Target, a DUF995 domain-containing protein: MLAALVVFVTPAQGELSWRSVRGADLPALFVDHELADGVHYAYQFRSDGTFTGFNMGKAIRGTWRIAGDEFCWTQPRRAAAEECFDVERSGSSIRLLRDGYEAFSAALTPVKRPSREGSPQ

Starting antibody Fv, with each chain numbered sequentially: VH: EVQLQQSGAELVKPGASVKLSCKASGYTFTNFYMHWVKQRPGRGLEWIGRIRPLTDLEKYNLKFKSKATLTVDKPSSTAYMQLSSLTSEDSAVYYCARNSPEVPSVLKYWGQGTTLTVSS VL: QAVVTQESALTTSPGETVTLTCRSSTGAVTEGNEANWVQEKPRHLFTGLIGGTSNRVPGVPARFSGSLIGNKAALTITGAQTEDEAIYFCALRISTQRVFGGGTKLTVL

Backbone model:
Amino acid sequence: MLAALVVFVTPAQGELSWRSVRGADLPALFVDHELADGVHYAYQFRSDGTFTGFNMGKAIRGTWRIAGDEFCWTQPRRAAAEECFDVERSGSSIRLLRDGYEAFSAALTPVKRPSREGSPQ
Amino acid sequence: EVQLQQSGAELVKPGASVKLSCKASGYTFTNFYMHWVKQRPGRGLEWIGRIRPLTDLEKYNLKFKSKATLTVDKPSSTAYMQLSSLTSEDSAVYYCARNSPEVPSVLKYWGQGTTLTVSS
Amino acid sequence: QAVVTQESALTTSPGETVTLTCRSSTGAVTEGNEANWVQEKPRHLFTGLIGGTSNRVPGVPARFSGSLIGNKAALTITGAQTEDEAIYFCALRISTQRVFGGGTKLTVL
Repeated sequence: MLAALVVFVTPAQGELSWRSVRGADLPALFVDHELADGVHYAYQFRSDGTFTGFNMGKAIRGTWRIAGDEFCWTQPRRAAAEECFDVERSGSSIRLLRDGYEAFSAALTPVKRPSREGSPQ
Repeated sequence: EVQLQQSGAELVKPGASVKLSCKASGYTFTNFYMHWVKQRPGRGLEWIGRIRPLTDLEKYNLKFKSKATLTVDKPSSTAYMQLSSLTSEDSAVYYCARNSPEVPSVLKYWGQGTTLTVSS
Repeated sequence: QAVVTQESALTTSPGETVTLTCRSSTGAVTEGNEANWVQEKPRHLFTGLIGGTSNRVPGVPARFSGSLIGNKAALTITGAQTEDEAIYFCALRISTQRVFGGGTKLTVL
């Protein structure tokens, strides 16, 4: 579980420890991981280019891919056009940027595999 | 007040390289992408690419990927574009531009332009 | 690659309504193309007007509006004024690229 909002006190330089994730590293960042903000949404990404999850209690599904240095997704019921984002990370914290605008801020954590006979782990 | 001040006109020979500058003021330089745009008479505008000053992540129009190199200097709040292997096709006015925070898809703030003339 | 096409020139008169259009070679323009409009006045004075198809930049006069009409993006000036004489560029997001049109020279006589 990502800790409650950790406000990094800005150093004297005024910079946070955010780093861009380039295209070669993006597939491994998303495959078999869950993008979640702990409050509104959670999405799980699969190696076949699909994702499923929930947003505000509604089931969501769609497709995703890496295009150059961008993460792109399409949600058929939400929008006709693919949406693409630059990806930045700080530890397990992720933010998705579109034209410099932070569209999503969440955590990206490994998906636990369910057990046939007991609790998933 | 947001201002983008570009370097002065350049007259260069074919085959050379040139580095154009764009000094930003009136905002936090690392908070916004910096875009570069080419204008030739009768050819409209061409998007060259953009750079994320916080992380140095660049993205290029495929047409310009071997032509342009975008960099920034954070301490001076200055963006740079280097154009290499210049030909007469590179003669143009070049602009730096920053997007709108309210409508991010819009290039709201533009520099005054730098005229580049490539002449033998 | 993708080409964005605009009328090369249009003429209108003060007080008239004029519509500029923006077409994509890749198909119908949709909201996902995030159509945006930039005005160029003499001495390379550029002003961003509208983005996301219809979202007006704060400070842009209300007579400027953006829409989708007949598979194209459109910029409408309702009640054109003499200071609106300018070149208007549209740009579309196509895949991960930003593509400008050739610009429309608007004359207001």

All structures and effects on binding here are computed predictions, not measurements.

## Heavy R50M

Heavy R50, in CDR-H2, forms a salt bridge with target D86. Would R50M strengthen the predicted grip on the target?

Prediction: No, it weakens the grip greatly, and the starting Fv remains the working design. The variant cannot be placed reliably on the target. Methionine is long but uncharged, so losing the salt bridge is a likely cause.

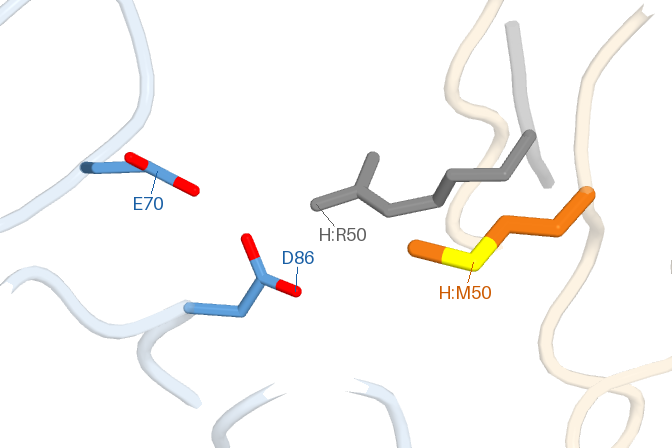
Heavy R50M beside target E70 and D86, with the old side chain gray, the new one orange and target residues blue. These views use one predicted model apiece and draw its polar contacts as dashes; only those that persist from model to model count as bonds in the text.

## Heavy T55I

Heavy T55, in CDR-H2, rests against target R19 and S20 and hydrogen-bonds to S20. Before T55I goes on an order sheet, is it expected to hurt binding?

Prediction: Yes, binding suffers badly, so threonine stays. No dependable complex emerges. Isoleucine keeps the branched shape but replaces the hydroxyl with a larger, nonpolar group, which probably suits this polar loop poorly.

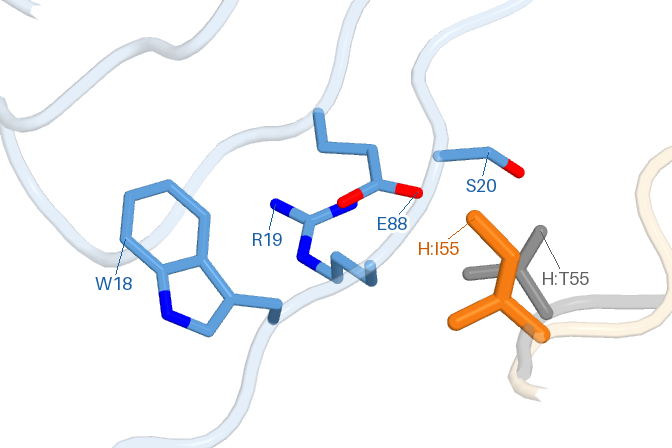
Heavy T55I with target W18, R19, S20 and E88.

## Light E34D

Light E34, in CDR-L1, makes a salt bridge with target R98 but lies near the like charge of target D99. Up, down or flat: modelled binding after E34D?

Prediction: Up, and light E34D joins the working design. The shorter aspartate gives up the salt bridge and is still near target D99, while light T96 loses its packing against target E70. These losses do not explain the gain. Light R93 now pairs with target D99, so a rearrangement of nearby charges may contribute.

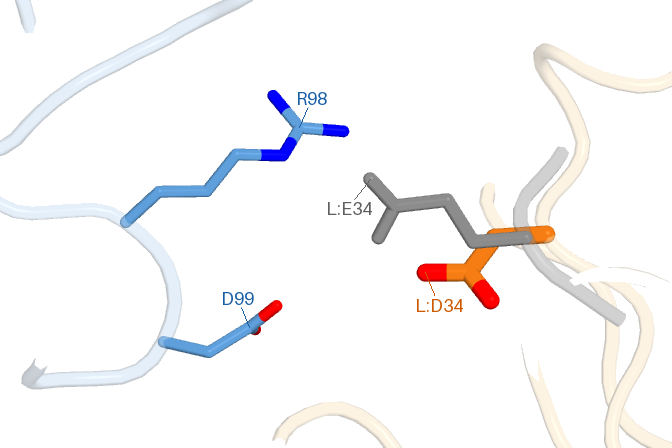
Light E34D with target R98 and D99.

## Light R93D

Light R93, in CDR-L3, bridges to target D99 while sitting close to the positive target R98. Is R93D likely to make the binder stickier?

Prediction: No, likely far less sticky, and arginine is kept. The variant has no trustworthy placement. An aspartate might attract target R98, but turning a partner of target D99 into another nearby acid probably costs more.

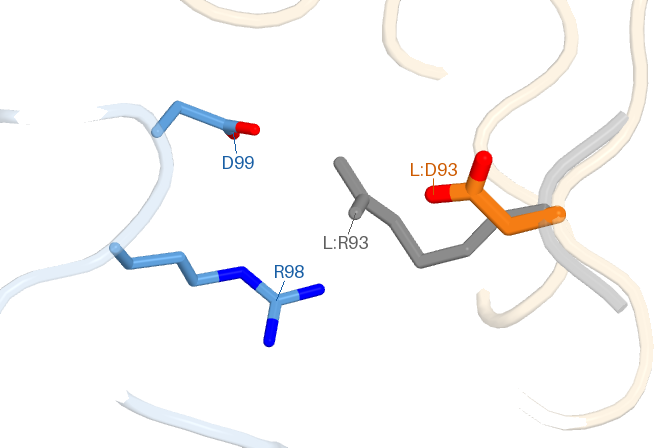
Light R93D, laid onto the earlier design's pose, with target R98 and D99.

## Light R98G

Light R98, in CDR-L3, formed a salt bridge with target D99 at the start but only grazes it in the working design. Would R98G tighten the modelled grip?

Prediction: No, it loosens the grip sharply, and the mutation is dropped. The binding geometry becomes uncertain. So faint a contact hardly explains the loss; glycine may make the loop too flexible, or the missing positive charge may matter at a distance.

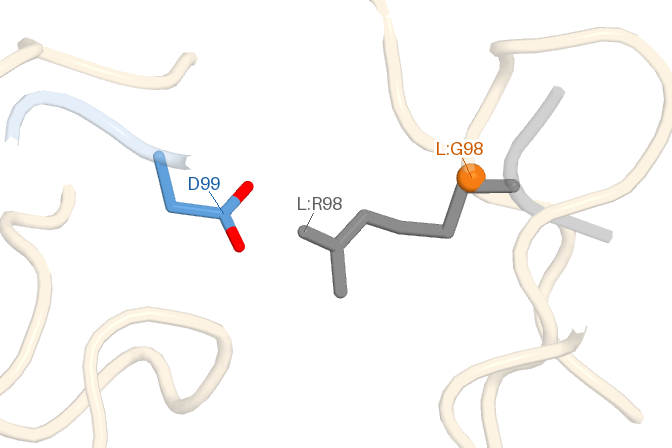
Light R98G with target D99.

## Heavy R50K

Heavy R50 still pairs with target D86, and lysine would keep its positive charge. Before ordering R50K, should we expect it to hurt binding?

Prediction: Yes, severely, so arginine stays. No convincing bound arrangement is found. Since methionine and lysine both fare poorly, the site probably needs more than length or charge: arginine's flat guanidinium group can offer several hydrogen bonds at once.

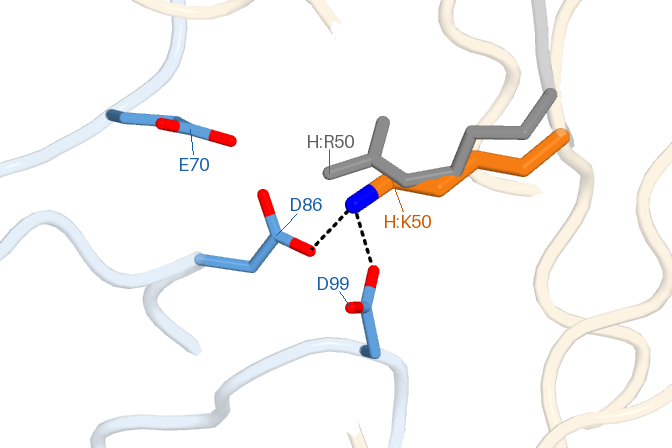
Heavy R50K with target E70, D86 and D99.

## Heavy N99R

Heavy N99, in CDR-H3, hydrogen-bonds to the backbone of target D99. Does computed binding go up, go down or stay flat after N99R?

Prediction: Down, and asparagine is retained. Arginine keeps the backbone bond and adds packing against target D99. Light D34 gains a salt bridge with target R98 and escapes the like charge of target D99, and light T96 meets target E70 again. However, heavy F32 and P104 both lose their packing against target Y101. The larger side chain may shift the interface, sacrificing more at that aromatic ring than it gains elsewhere.

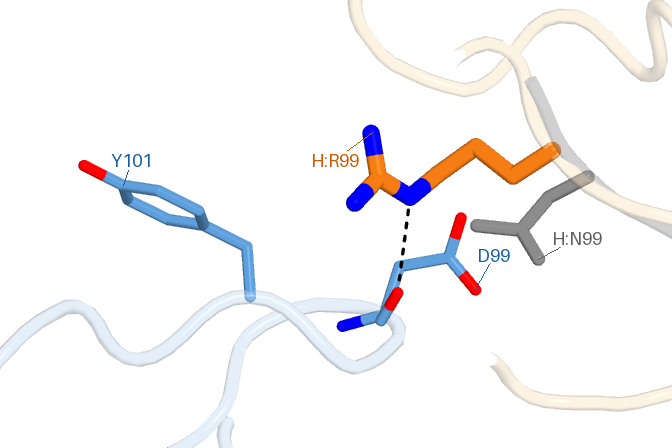
Heavy N99R with target D99 and Y101.

## Heavy T55S

In the working design, heavy T55 lies against target S20 and hydrogen-bonds to it. Is T55S likely to make the antibody stickier toward the target?

Prediction: No, likely much less sticky, so the working design is unchanged. The complex cannot be modelled with confidence. Serine keeps a hydroxyl but lacks threonine's methyl group. Taken with isoleucine, this suggests that the hydroxyl and the compact branched shape are needed together.

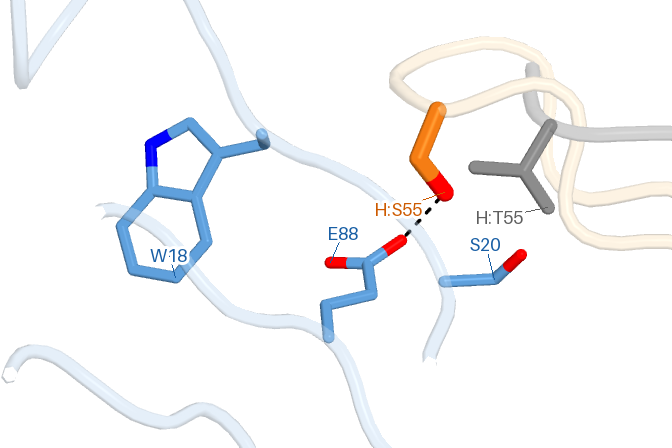
Heavy T55S with target W18, S20 and E88.

## Heavy Y33F

Heavy Y33, in CDR-H1, hydrogen-bonds to target D86 and leans against target D99 and G100. Would Y33F give a stronger predicted hold?

Prediction: No, a far weaker one, and tyrosine stays. No clear binding mode appears. Phenylalanine removes only the hydroxyl, which points to the hydrogen bond with target D86 as an important anchor.

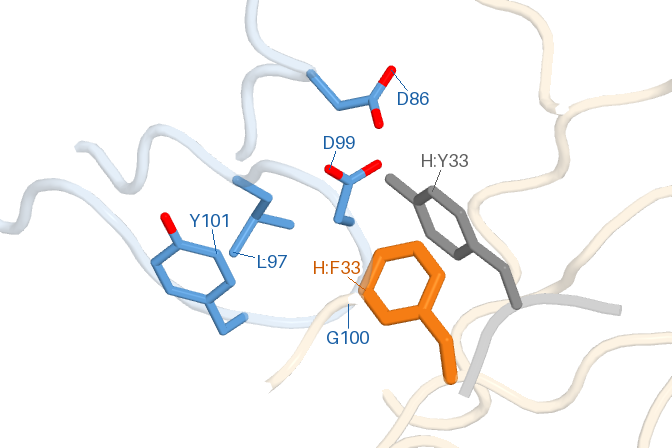
Heavy Y33F with target D86, L97, D99, G100 and Y101.

## Heavy T55F

Heavy T55F puts an aromatic ring where threonine touches and hydrogen-bonds to target S20. Before it is ordered, is it predicted to harm binding?

Prediction: Yes, binding suffers, though less than with isoleucine or serine, and threonine is kept. The ring contacts target W18, R19, S20 and E88, and the residue's backbone hydrogen-bonds to target R22. The light chain also gains contacts with target A79, E82 and C84.

However, the bond to target S20 disappears, as does the packing of heavy F32, R52 and L57 against target Y101, L97 and S20, respectively. The new contacts probably compensate only in part for a disturbed fit.

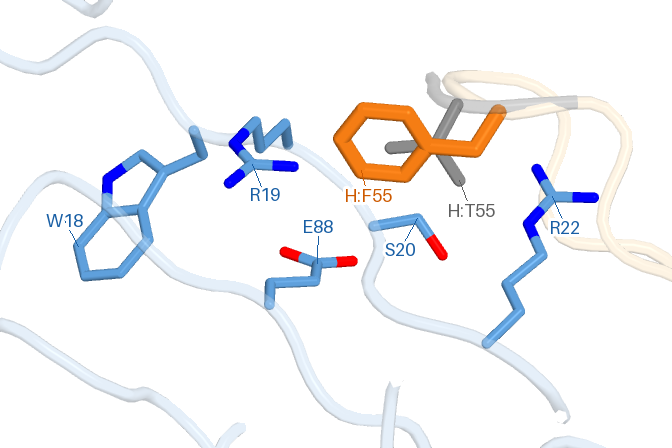
Heavy T55F with target W18, R19, S20, R22 and E88.

## Heavy L57K

Heavy L57, in CDR-H2, nestles among target S20, R22, D69 and D86. Up, down or flat: expected binding after L57K?

Prediction: Far down, so leucine remains. The antibody's position on the target is left unresolved. Despite the nearby acids, this spot seems to favor leucine's nonpolar packing, and lysine may also be repelled by target R22.

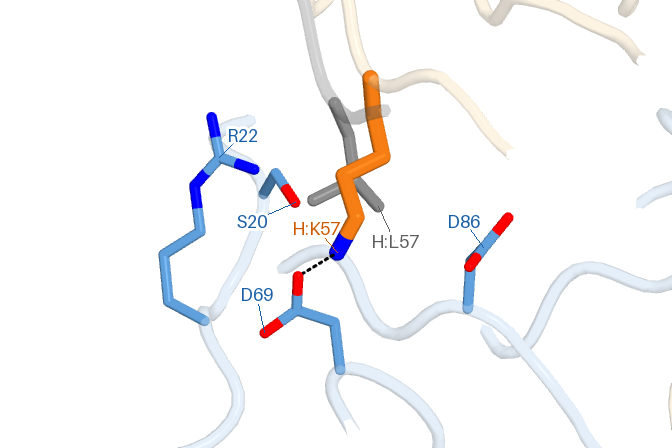
Heavy L57K with target S20, R22, D69 and D86.

## Light T96K

Light T96, in CDR-L3, only brushes target A67, E70, C72 and C84. Is T96K likely to make the binder stickier?

Prediction: No, likely far less sticky, and the mutation is set aside. Lysine could in principle reach target E70, but there is no reliable complex to inspect, and threonine's faint contacts do not explain the loss.

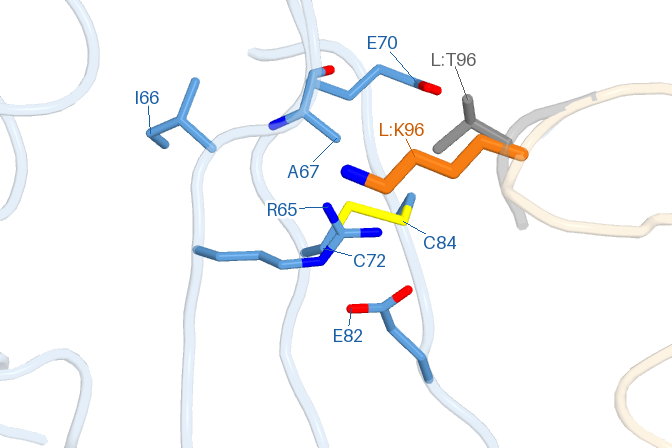
Light T96K, laid onto the earlier design's pose, with target residues including R65, A67, E70, C72 and C84.

## Heavy P104L

Heavy P104, in CDR-H3, sits against target Y101. Would P104L strengthen the computed grip?

Prediction: No, it weakens the grip greatly, and proline stays. The variant yields no credible placement. Proline restrains the backbone and stacks well on aromatic rings, and the more flexible leucine may do neither job as well.

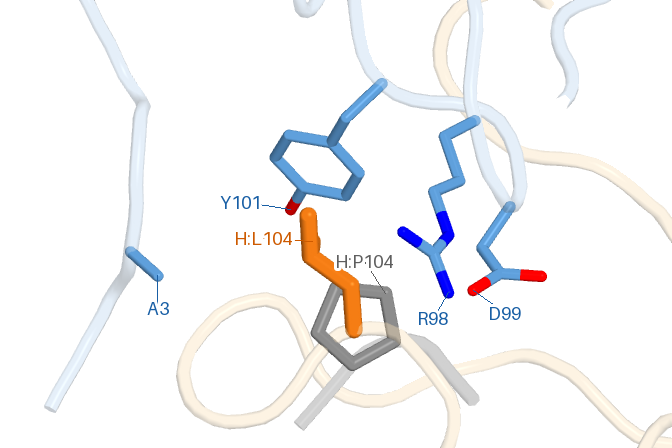
Heavy P104L with target A3, R98, D99 and Y101.

## Light S95W

Light S95, in CDR-L3, makes only glancing contact with target R65. Before S95W goes on the order sheet, should we expect binding to suffer?

Prediction: Yes, badly, so serine is retained. The bound structure is too uncertain to read. Tryptophan can stack against arginine, but here its bulk may crowd the interface or distort the loop.

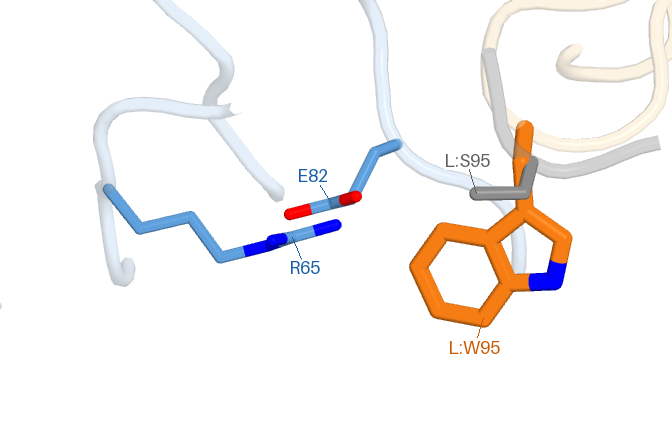
Light S95W with target R65 and E82.

## Light T96R

Light T96 still lies just within reach of target A67, E70, C72 and C84. Up, down or flat: modelled binding after T96R?

Prediction: Up, and light T96R joins light E34D in the working design. Arginine forms a salt bridge with target E70, hydrogen-bonds to the backbone of target A67 and lies against target A67 and C84. These gains apparently outweigh the like charge of nearby target R65. Given lysine's result, the benefit probably depends on arginine's reach and hydrogen-bonding geometry as well as its charge.

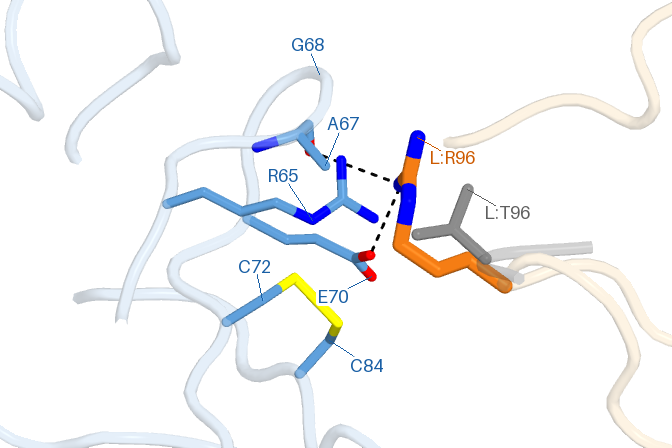
Light T96R with target R65, A67, G68, E70, C72 and C84.

## Heavy Y33I

Heavy Y33 retains its hydrogen bond to target D86 and its packing against target D99 and G100. Is Y33I likely to make the new working design stickier?

Prediction: No, likely much less sticky, and tyrosine is kept. Isoleucine holds only the contact with target G100. Heavy R50 and K59 gain salt bridges with target D99 and D86, respectively, but heavy T55 and L57 stop packing against target S20, and light R93 loses its bridge to target D99. As with phenylalanine, the missing hydroxyl is a likely cause, and here the ring is gone too.

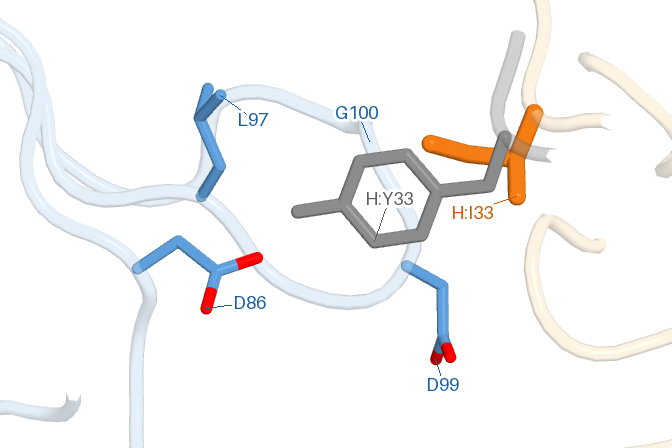
Heavy Y33I with target D86, L97, D99 and G100.

## The resulting design

The best design overall carries light E34D/T96R. It is predicted to bind far better than the starting Fv, with moderate confidence in the modelled interface.

Final sequence: VH: EVQLQQSGAELVKPGASVKLSCKASGYTFTNFYMHWVKQRPGRGLEWIGRIRPLTDLEKYNLKFKSKATLTVDKPSSTAYMQLSSLTSEDSAVYYCARNSPEVPSVLKYWGQGTTLTVSS VL: QAVVTQESALTTSPGETVTLTCRSSTGAVTEGNDANWVQEKPRHLFTGLIGGTSNRVPGVPARFSGSLIGNKAALTITGAQTEDEAIYFCALRISRQRVFGGGTKLTVL

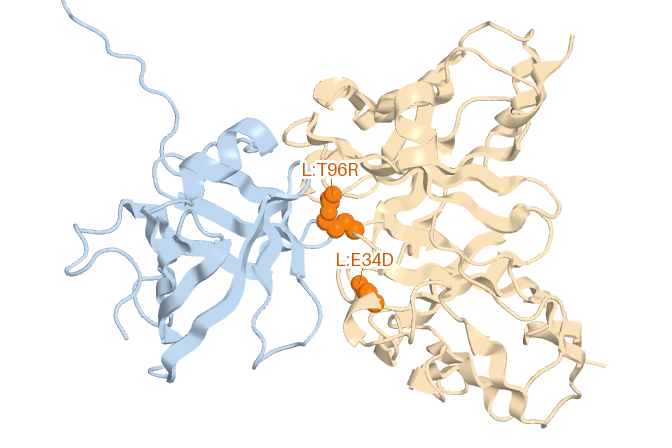
The whole final complex, with the target pale blue, the binder pale orange and the side chains of light E34D/T96R as orange spheres.

## What this target wants from a binder

The predictions favor precisely shaped partners for the target's acidic strand residues. Heavy Y33 offers a hydroxyl to target D86, heavy R50 bridges to target D86 and E70 in the final complex, and light R96 reaches both target E70 and the backbone of target A67. Heavy R52, E58 and K59 add salt bridges to target E88, R22 and E70, respectively, though no variant tests them.

Around target S20, the predictions favor a small, branched hydroxyl side chain at heavy T55 and nonpolar packing at heavy L57. Along target R98 to Y101, they favor a compact amide at heavy N99, a rigid ring at heavy P104, the shorter acid at light D34, and arginines at light R93 and R98.

They argue against treating lysine as a stand-in for arginine at heavy 50 or light 96, putting lysine at heavy 57, reversing the charge at light 93, or adding bulk at heavy 55, heavy 99 or light 95. Removing even a hydroxyl or a methyl group can sharply reduce predicted binding, and a residue with little target contact is not necessarily free to change.